Researcher: Which surface of the target, a bacterial Clp ATPase C-terminal domain-containing protein, does this nanobody cover? Here are the sequences, each numbered sequentially rather than by an antibody scheme.

Target: MLKEQLREIGKIQVSMLAKRLEDKNMDLALSDAALDFLAEVGYDPVYGARPLKRAIQKELETKIAKAILRGEFHNGDTIFVDVELERLSFKKAG

Starting nanobody: QVQLVESGGGLVQAEGSLRLSCLVSGDTPSFNVMGWYRQAPGKQREFVARIIGDDNTKYADSVRGRFTISKDNSKKTLYLQMGSLQPEDTAVYYCRLVERNSYWGQGTQVTVSS

This is the structural model for those sequences.
Amino acid sequence: MLKEQLREIGKIQVSMLAKRLEDKNMDLALSDAALDFLAEVGYDPVYGARPLKRAIQKELETKIAKAILRGEFHNGDTIFVDVELERLSFKKAG
Amino acid sequence: QVQLVESGGGLVQAEGSLRLSCLVSGDTPSFNVMGWYRQAPGKQREFVARIIGDDNTKYADSVRGRFTISKDNSKKTLYLQMGSLQPEDTAVYYCRLVERNSYWGQGTQVTVSS
Repeated sequence: MLKEQLREIGKIQVSMLAKRLEDKNMDLALSDAALDFLAEVGYDPVYGARPLKRAIQKELETKIAKAILRGEFHNGDTIFVDVELERLSFKKAG
Repeated sequence: QVQLVESGGGLVQAEGSLRLSCLVSGDTPSFNVMGWYRQAPGKQREFVARIIGDDNTKYADSVRGRFTISKDNSKKTLYLQMGSLQPEDTAVYYCRLVERNSYWGQGTQVTVSS
């Protein structure tokens, strides 16, 4: 499967997450590196992109939820997701 | 590097309309968040509207129903259609592309006379 095809599938899944975050009045932005990271983690040679939803749950949804509970993000914030040292990073967009 | 250039501002009478454009140059994220903000003299910059991806829009309460945000990916342009303008809408309008440290345009002045 081509890298661009994986990126497009990932964008669809991330858009669904972004819509759920609107209930908390928070927005979500990703670098291309973060999107590629999710596509790569969520790709399996046997199952293709099927694991991508679970990867987004583990790497984005759960980590964002924990950060909100810790008070790192508030109503009105945009969460910017990038890649640092082979891990996703989550920062308030400036 | 990314550069944002606003245009379309000017002087307009109350109840009039303007369309702002923001031309984007450089490489941008495939999944992006863009928006419009404004700053009136002596006030803090305030949120006006933003769009996530192609069609997920949100507006400040003060402009909902009167303003429409949209974009044209082929022209790399973000738009703000402003209708039913009031003197309170007078401000410098800024385009934003959301990043860790966001990119901002230099702004375009909108002045609404009574």

Modeller: CDR1 and CDR2 lie across a helix and the neighbouring strand, while CDR3 reaches further along the sheet to the target's C-terminal tail. All structures and binding changes here are computed, and none is confirmed by measurement. The best design so far is the reference for each variant.

Researcher: What does Val33Ile do in CDR1?

Modeller: It underperforms badly in silico. Val33 rests against the target's Ala29, on the strand, whereas the variant has no reliable pose. There may be no room for an extra carbon.

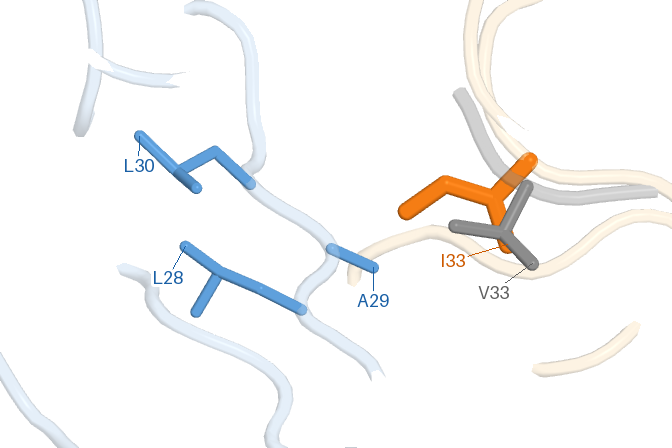
Val33Ile overlaid on the reference pose near target Ala29, with the old side chain gray, the new one orange and target residues blue. The close-ups each come from a single predicted structure, whose polar contacts are dashed; a bond that most other predictions lack is treated as absent in the text.

Researcher: And Asn56Gly in CDR2?

Modeller: That is expected to be a weaker binder. Asn56 hydrogen-bonds to Glu22 on the target helix, and glycine makes no lasting contact. The binder's Phe31 gains packing against target Ala29, apparently too little to compensate.

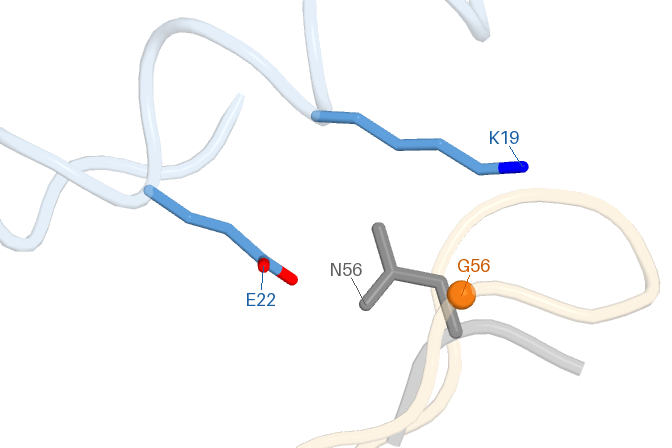
Asn56Gly beside target Lys19 and Glu22.

Researcher: How does Ser30Asp fare in CDR1?

Modeller: Predicted binding is essentially unchanged. Ser30 hydrogen-bonds to the target's Asp32 through both backbone and side chain. Aspartate keeps the backbone bond and forms salt bridges with target Arg7 and Lys11, but sits near Glu8, so gains and costs may cancel.

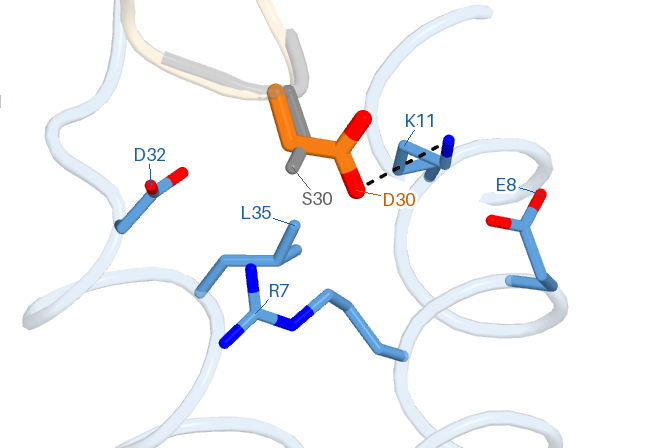
Ser30Asp among target Arg7, Glu8, Lys11 and Asp32.

Researcher: What about Val98Asp in CDR3?

Modeller: It is predicted to destabilize the complex severely. Val98 packs against Thr78 on the target's sheet, and with aspartate the pose becomes uncertain. Stripping water from a charge to fit it into this contact is probably costly.

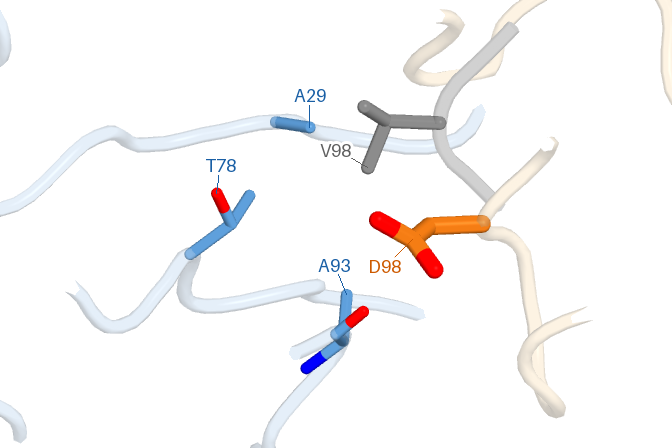
Val98Asp near target Ala29, Thr78 and Ala93.

Researcher: What happens with Ser30Lys?

Modeller: It performs about like the reference in silico. Lysine lies against the target's Arg7, despite their like charges, and retains the backbone bond to Asp32. With either charge tolerated, that backbone bond may matter more than the side chain.

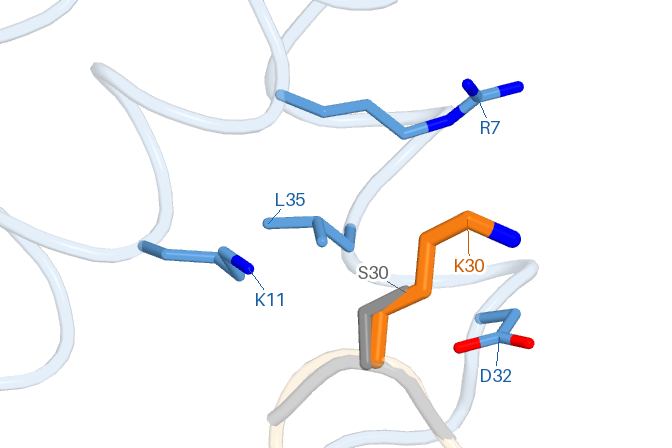
Ser30Lys near target Arg7, Lys11 and Asp32.

Researcher: And Arg50Asn in CDR2?

Modeller: This is expected to be a far weaker binder. Arg50 forms salt bridges with the target's Glu22 and Asp27, linking helix and strand. The variant cannot be placed with confidence, plausibly because asparagine lacks both the reach and the charge.

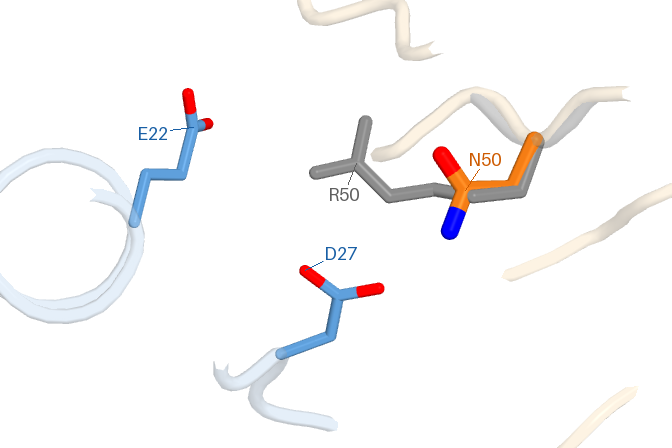
Arg50Asn overlaid on the reference pose beside target Glu22 and Asp27.

Researcher: What does Pro29Gly do in CDR1?

Modeller: In silico it underperforms by a wide margin. Pro29 only grazes the target's Leu30 and Asp32, yet glycine leaves no dependable pose. Such light contacts don't explain the loss, though glycine may loosen the loop while offering nothing in return.

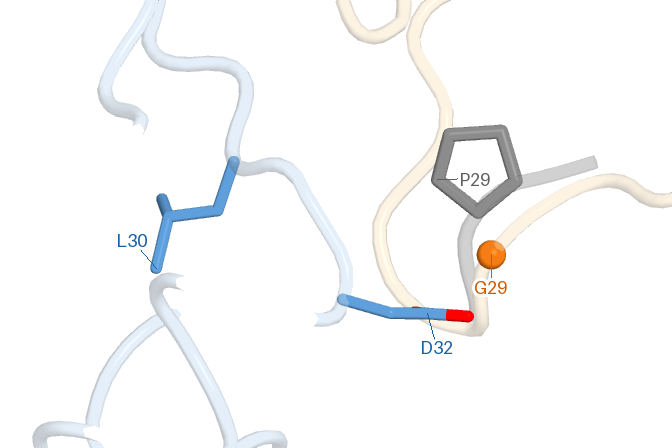
Pro29Gly overlaid on the reference pose near target Leu30 and Asp32.

Researcher: How about Glu99Gln in CDR3?

Modeller: It outperforms the reference in silico and replaces it. Glu99 packs against the target's Phe80, while glutamine only brushes Phe80, Ala93 and Gly94. Elsewhere, the binder's Ser30 gains a backbone hydrogen bond to target Lys11, and its Asn56 packs against Lys19. The local contacts don't explain the gain, but a neutral amide may suit the aromatic neighbour better than a charge.

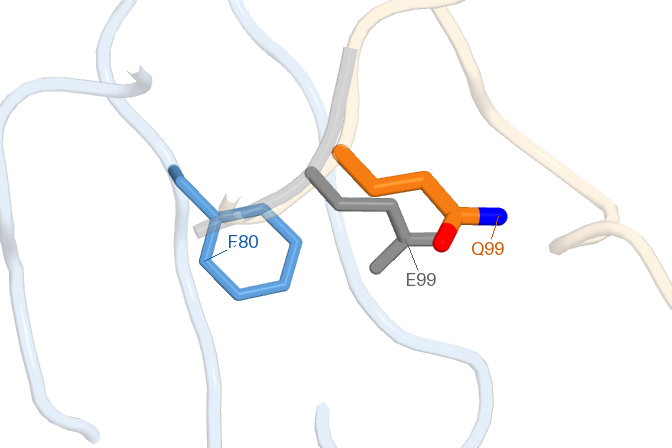
Glu99Gln beside target Phe80.

Researcher: With Gln99 in place, what does Phe31Val do in CDR1?

Modeller: The complex is predicted to be greatly destabilized. Phe31 nestles between helix and strand against the target's Lys11, Val14, Ser15 and Leu30, with a backbone hydrogen bond to Leu30. Valine keeps only the Lys11 contact, and the binder's Ser30 loses its bond to that lysine. Valine seems too small to fill the space.

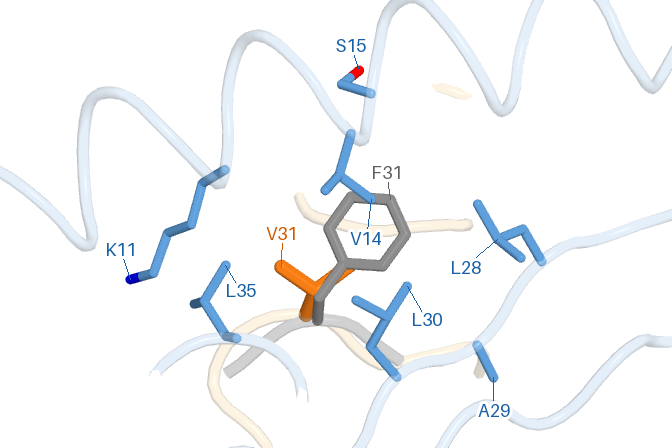
Phe31Val among target Lys11, Val14, Ser15 and Leu30.

Researcher: And Ile52His in CDR2?

Modeller: A much weaker binder is expected. Both side chains pack against the target's Ala18 and Asp27, so the contacts don't account for it. A flat, polar ring may fit less well than a branched hydrocarbon.

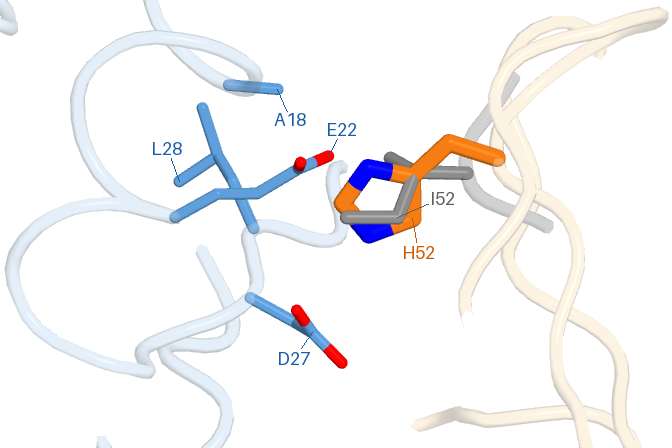
Ile52His near target Ala18, Glu22 and Asp27.

Researcher: What about Asn101His in CDR3?

Modeller: It makes no appreciable difference in silico. Either residue just skims the target's terminal Gly94. The binder's Gln99 and Arg100 gain hydrogen bonds to the backbone of target Gly94 and Lys92, respectively, without evident benefit.

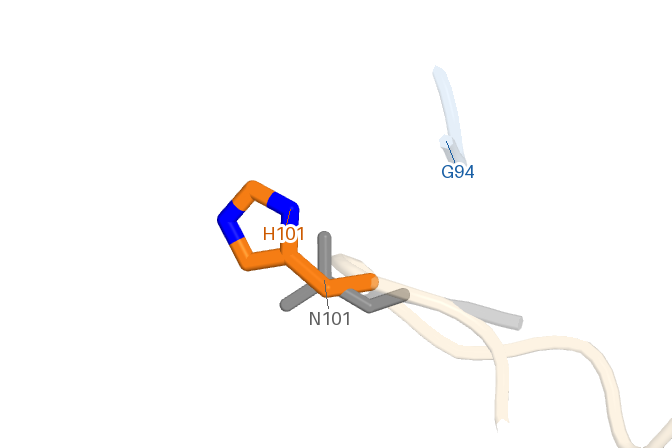
Asn101His beside target Gly94.

Researcher: How does Arg100Trp fare, next door?

Modeller: It underperforms in silico. Tryptophan preserves the packing on target Phe80 and Lys91 and the backbone bond to Gly94, and removes a positive charge near Lys91, so the contacts give no clear reason. Arginine may better suit a sheet that also carries acidic residues.

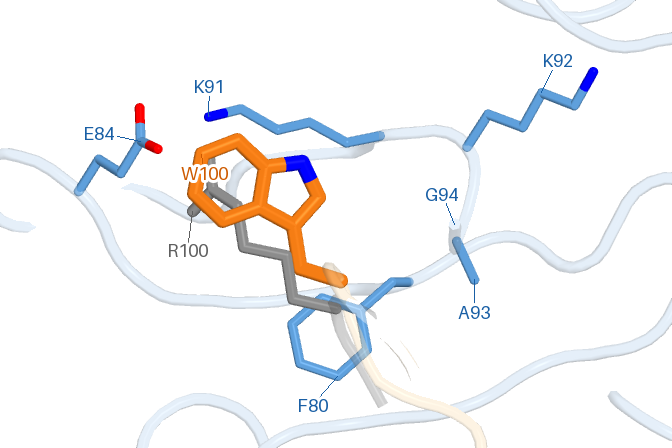
Arg100Trp near target Phe80, Glu84, Lys91 and Gly94.

Researcher: What happens with Arg50Tyr?

Modeller: It is predicted to destabilize the complex strongly. As with asparagine, no trustworthy pose emerges. Tyrosine is large but cannot form salt bridges with the target's Glu22 and Asp27, which suggests that bulk is no substitute for positive charge.

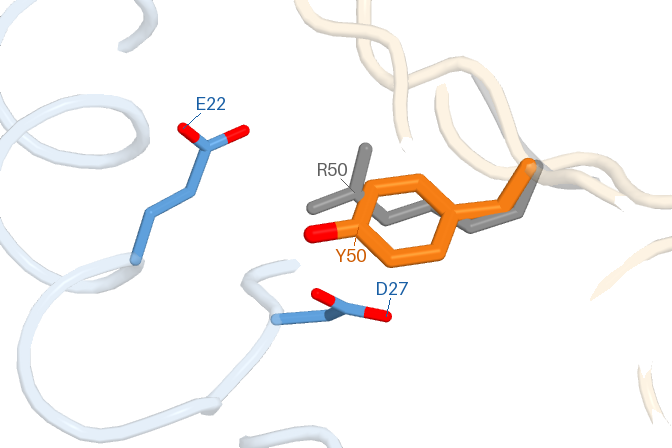
Arg50Tyr overlaid on the reference pose beside target Glu22 and Asp27.

Researcher: And Pro29Ser?

Modeller: This is expected to be a much stronger binder, and it becomes the reference. Where proline made glancing contact, serine hydrogen-bonds to the backbone of target Leu30 and packs against Ser31. The binder's Arg100 gains a salt bridge with target Asp82, while its Arg50 and Asn56 lose packing on Asp27 and Lys19, respectively. Since glycine does so poorly, the gain probably comes from serine's hydroxyl rather than simply from removing proline.

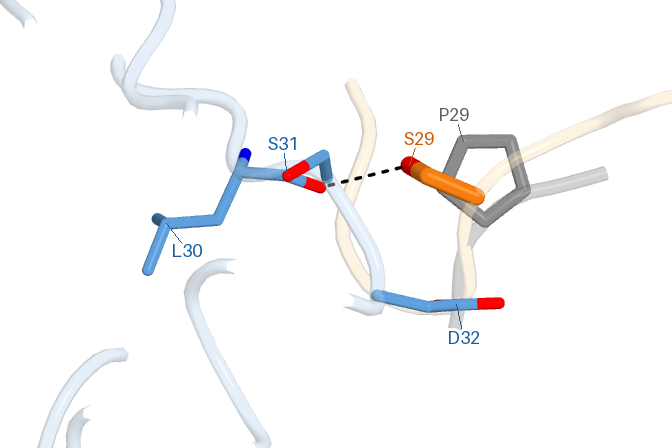
Pro29Ser beside target Leu30, Ser31 and Asp32.

Researcher: With Ser29 and Gln99, what does Asn101Phe do?

Modeller: The complex is predicted to be about as stable as before. Phenylalanine, like asparagine, hardly meets the target's Gly94. The binder's Arg100 trades its salt bridge with target Asp82 for a hydrogen bond to the Lys92 backbone. Position 101 seems too peripheral to matter much.

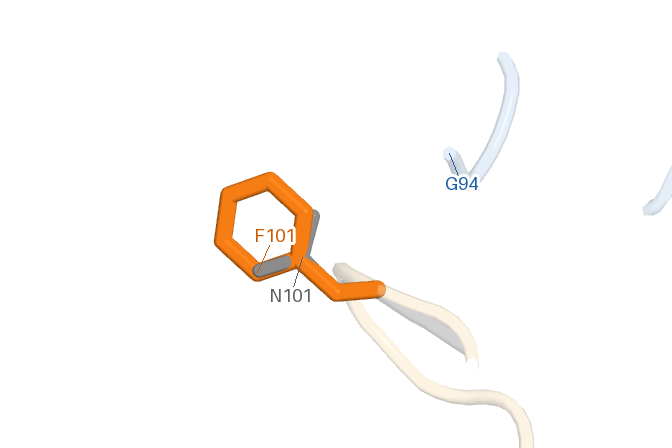
Asn101Phe beside target Gly94.

Researcher: How about Asp55Glu in CDR2?

Modeller: It roughly matches the reference in silico. Asp55 hydrogen-bonds to Ser15 on the target helix, while the longer glutamate only grazes it. That bond apparently contributes little.

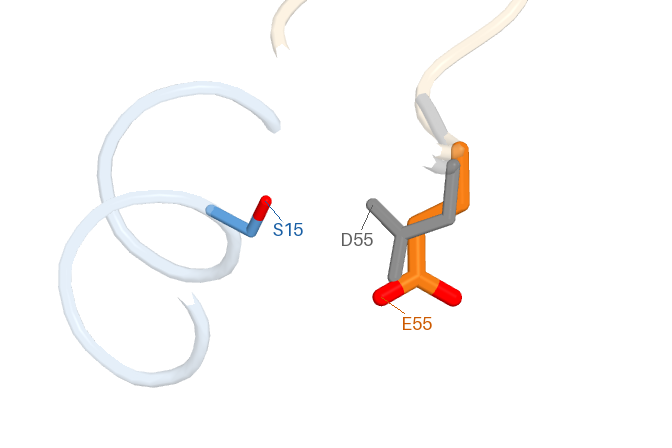
Asp55Glu beside target Ser15.

Researcher: Which design is best overall?

Modeller: Pro29Ser + Glu99Gln, which far outperforms the starting nanobody in silico and has a confidently predicted interface.

Final nanobody: QVQLVESGGGLVQAEGSLRLSCLVSGDTSSFNVMGWYRQAPGKQREFVARIIGDDNTKYADSVRGRFTISKDNSKKTLYLQMGSLQPEDTAVYYCRLVQRNSYWGQGTQVTVSS

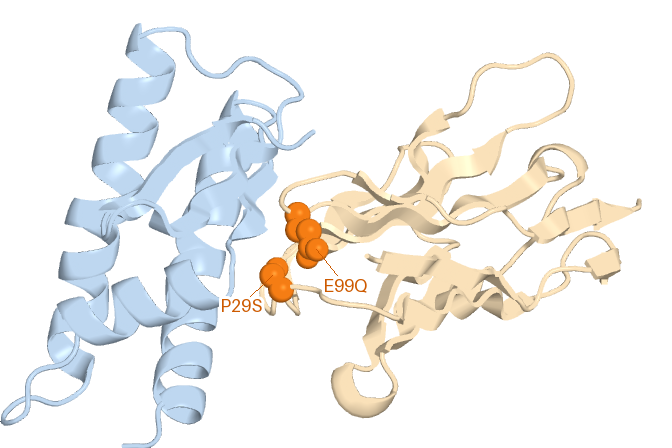
The final complex, with the target pale blue, the binder pale orange and the side chains of Pro29Ser + Glu99Gln as orange spheres.

Researcher: So what does this target want from a binder?

Modeller: In CDR1, the predictions favor serine at 29 bonding to the target's Leu30 backbone, a large hydrophobic side chain like Phe31 between helix and strand, and a compact valine at 33. In CDR2, they favor Arg50 against the acidic pair Glu22 and Asp27, with aliphatic Ile52 and polar Asn56 nearby. In CDR3, they favor valine at 98 against target Thr78, then neutral glutamine at 99 and arginine at 100 over Phe80.

Binder positions 30, 55 and 101 tolerate the substitutions tried, and extra contacts alone don't guarantee a predicted gain. The predictions argue against removing the charge at 50, shrinking 31, enlarging 33, or placing glycine at 29 or 56, histidine at 52, aspartate at 98 or tryptophan at 100.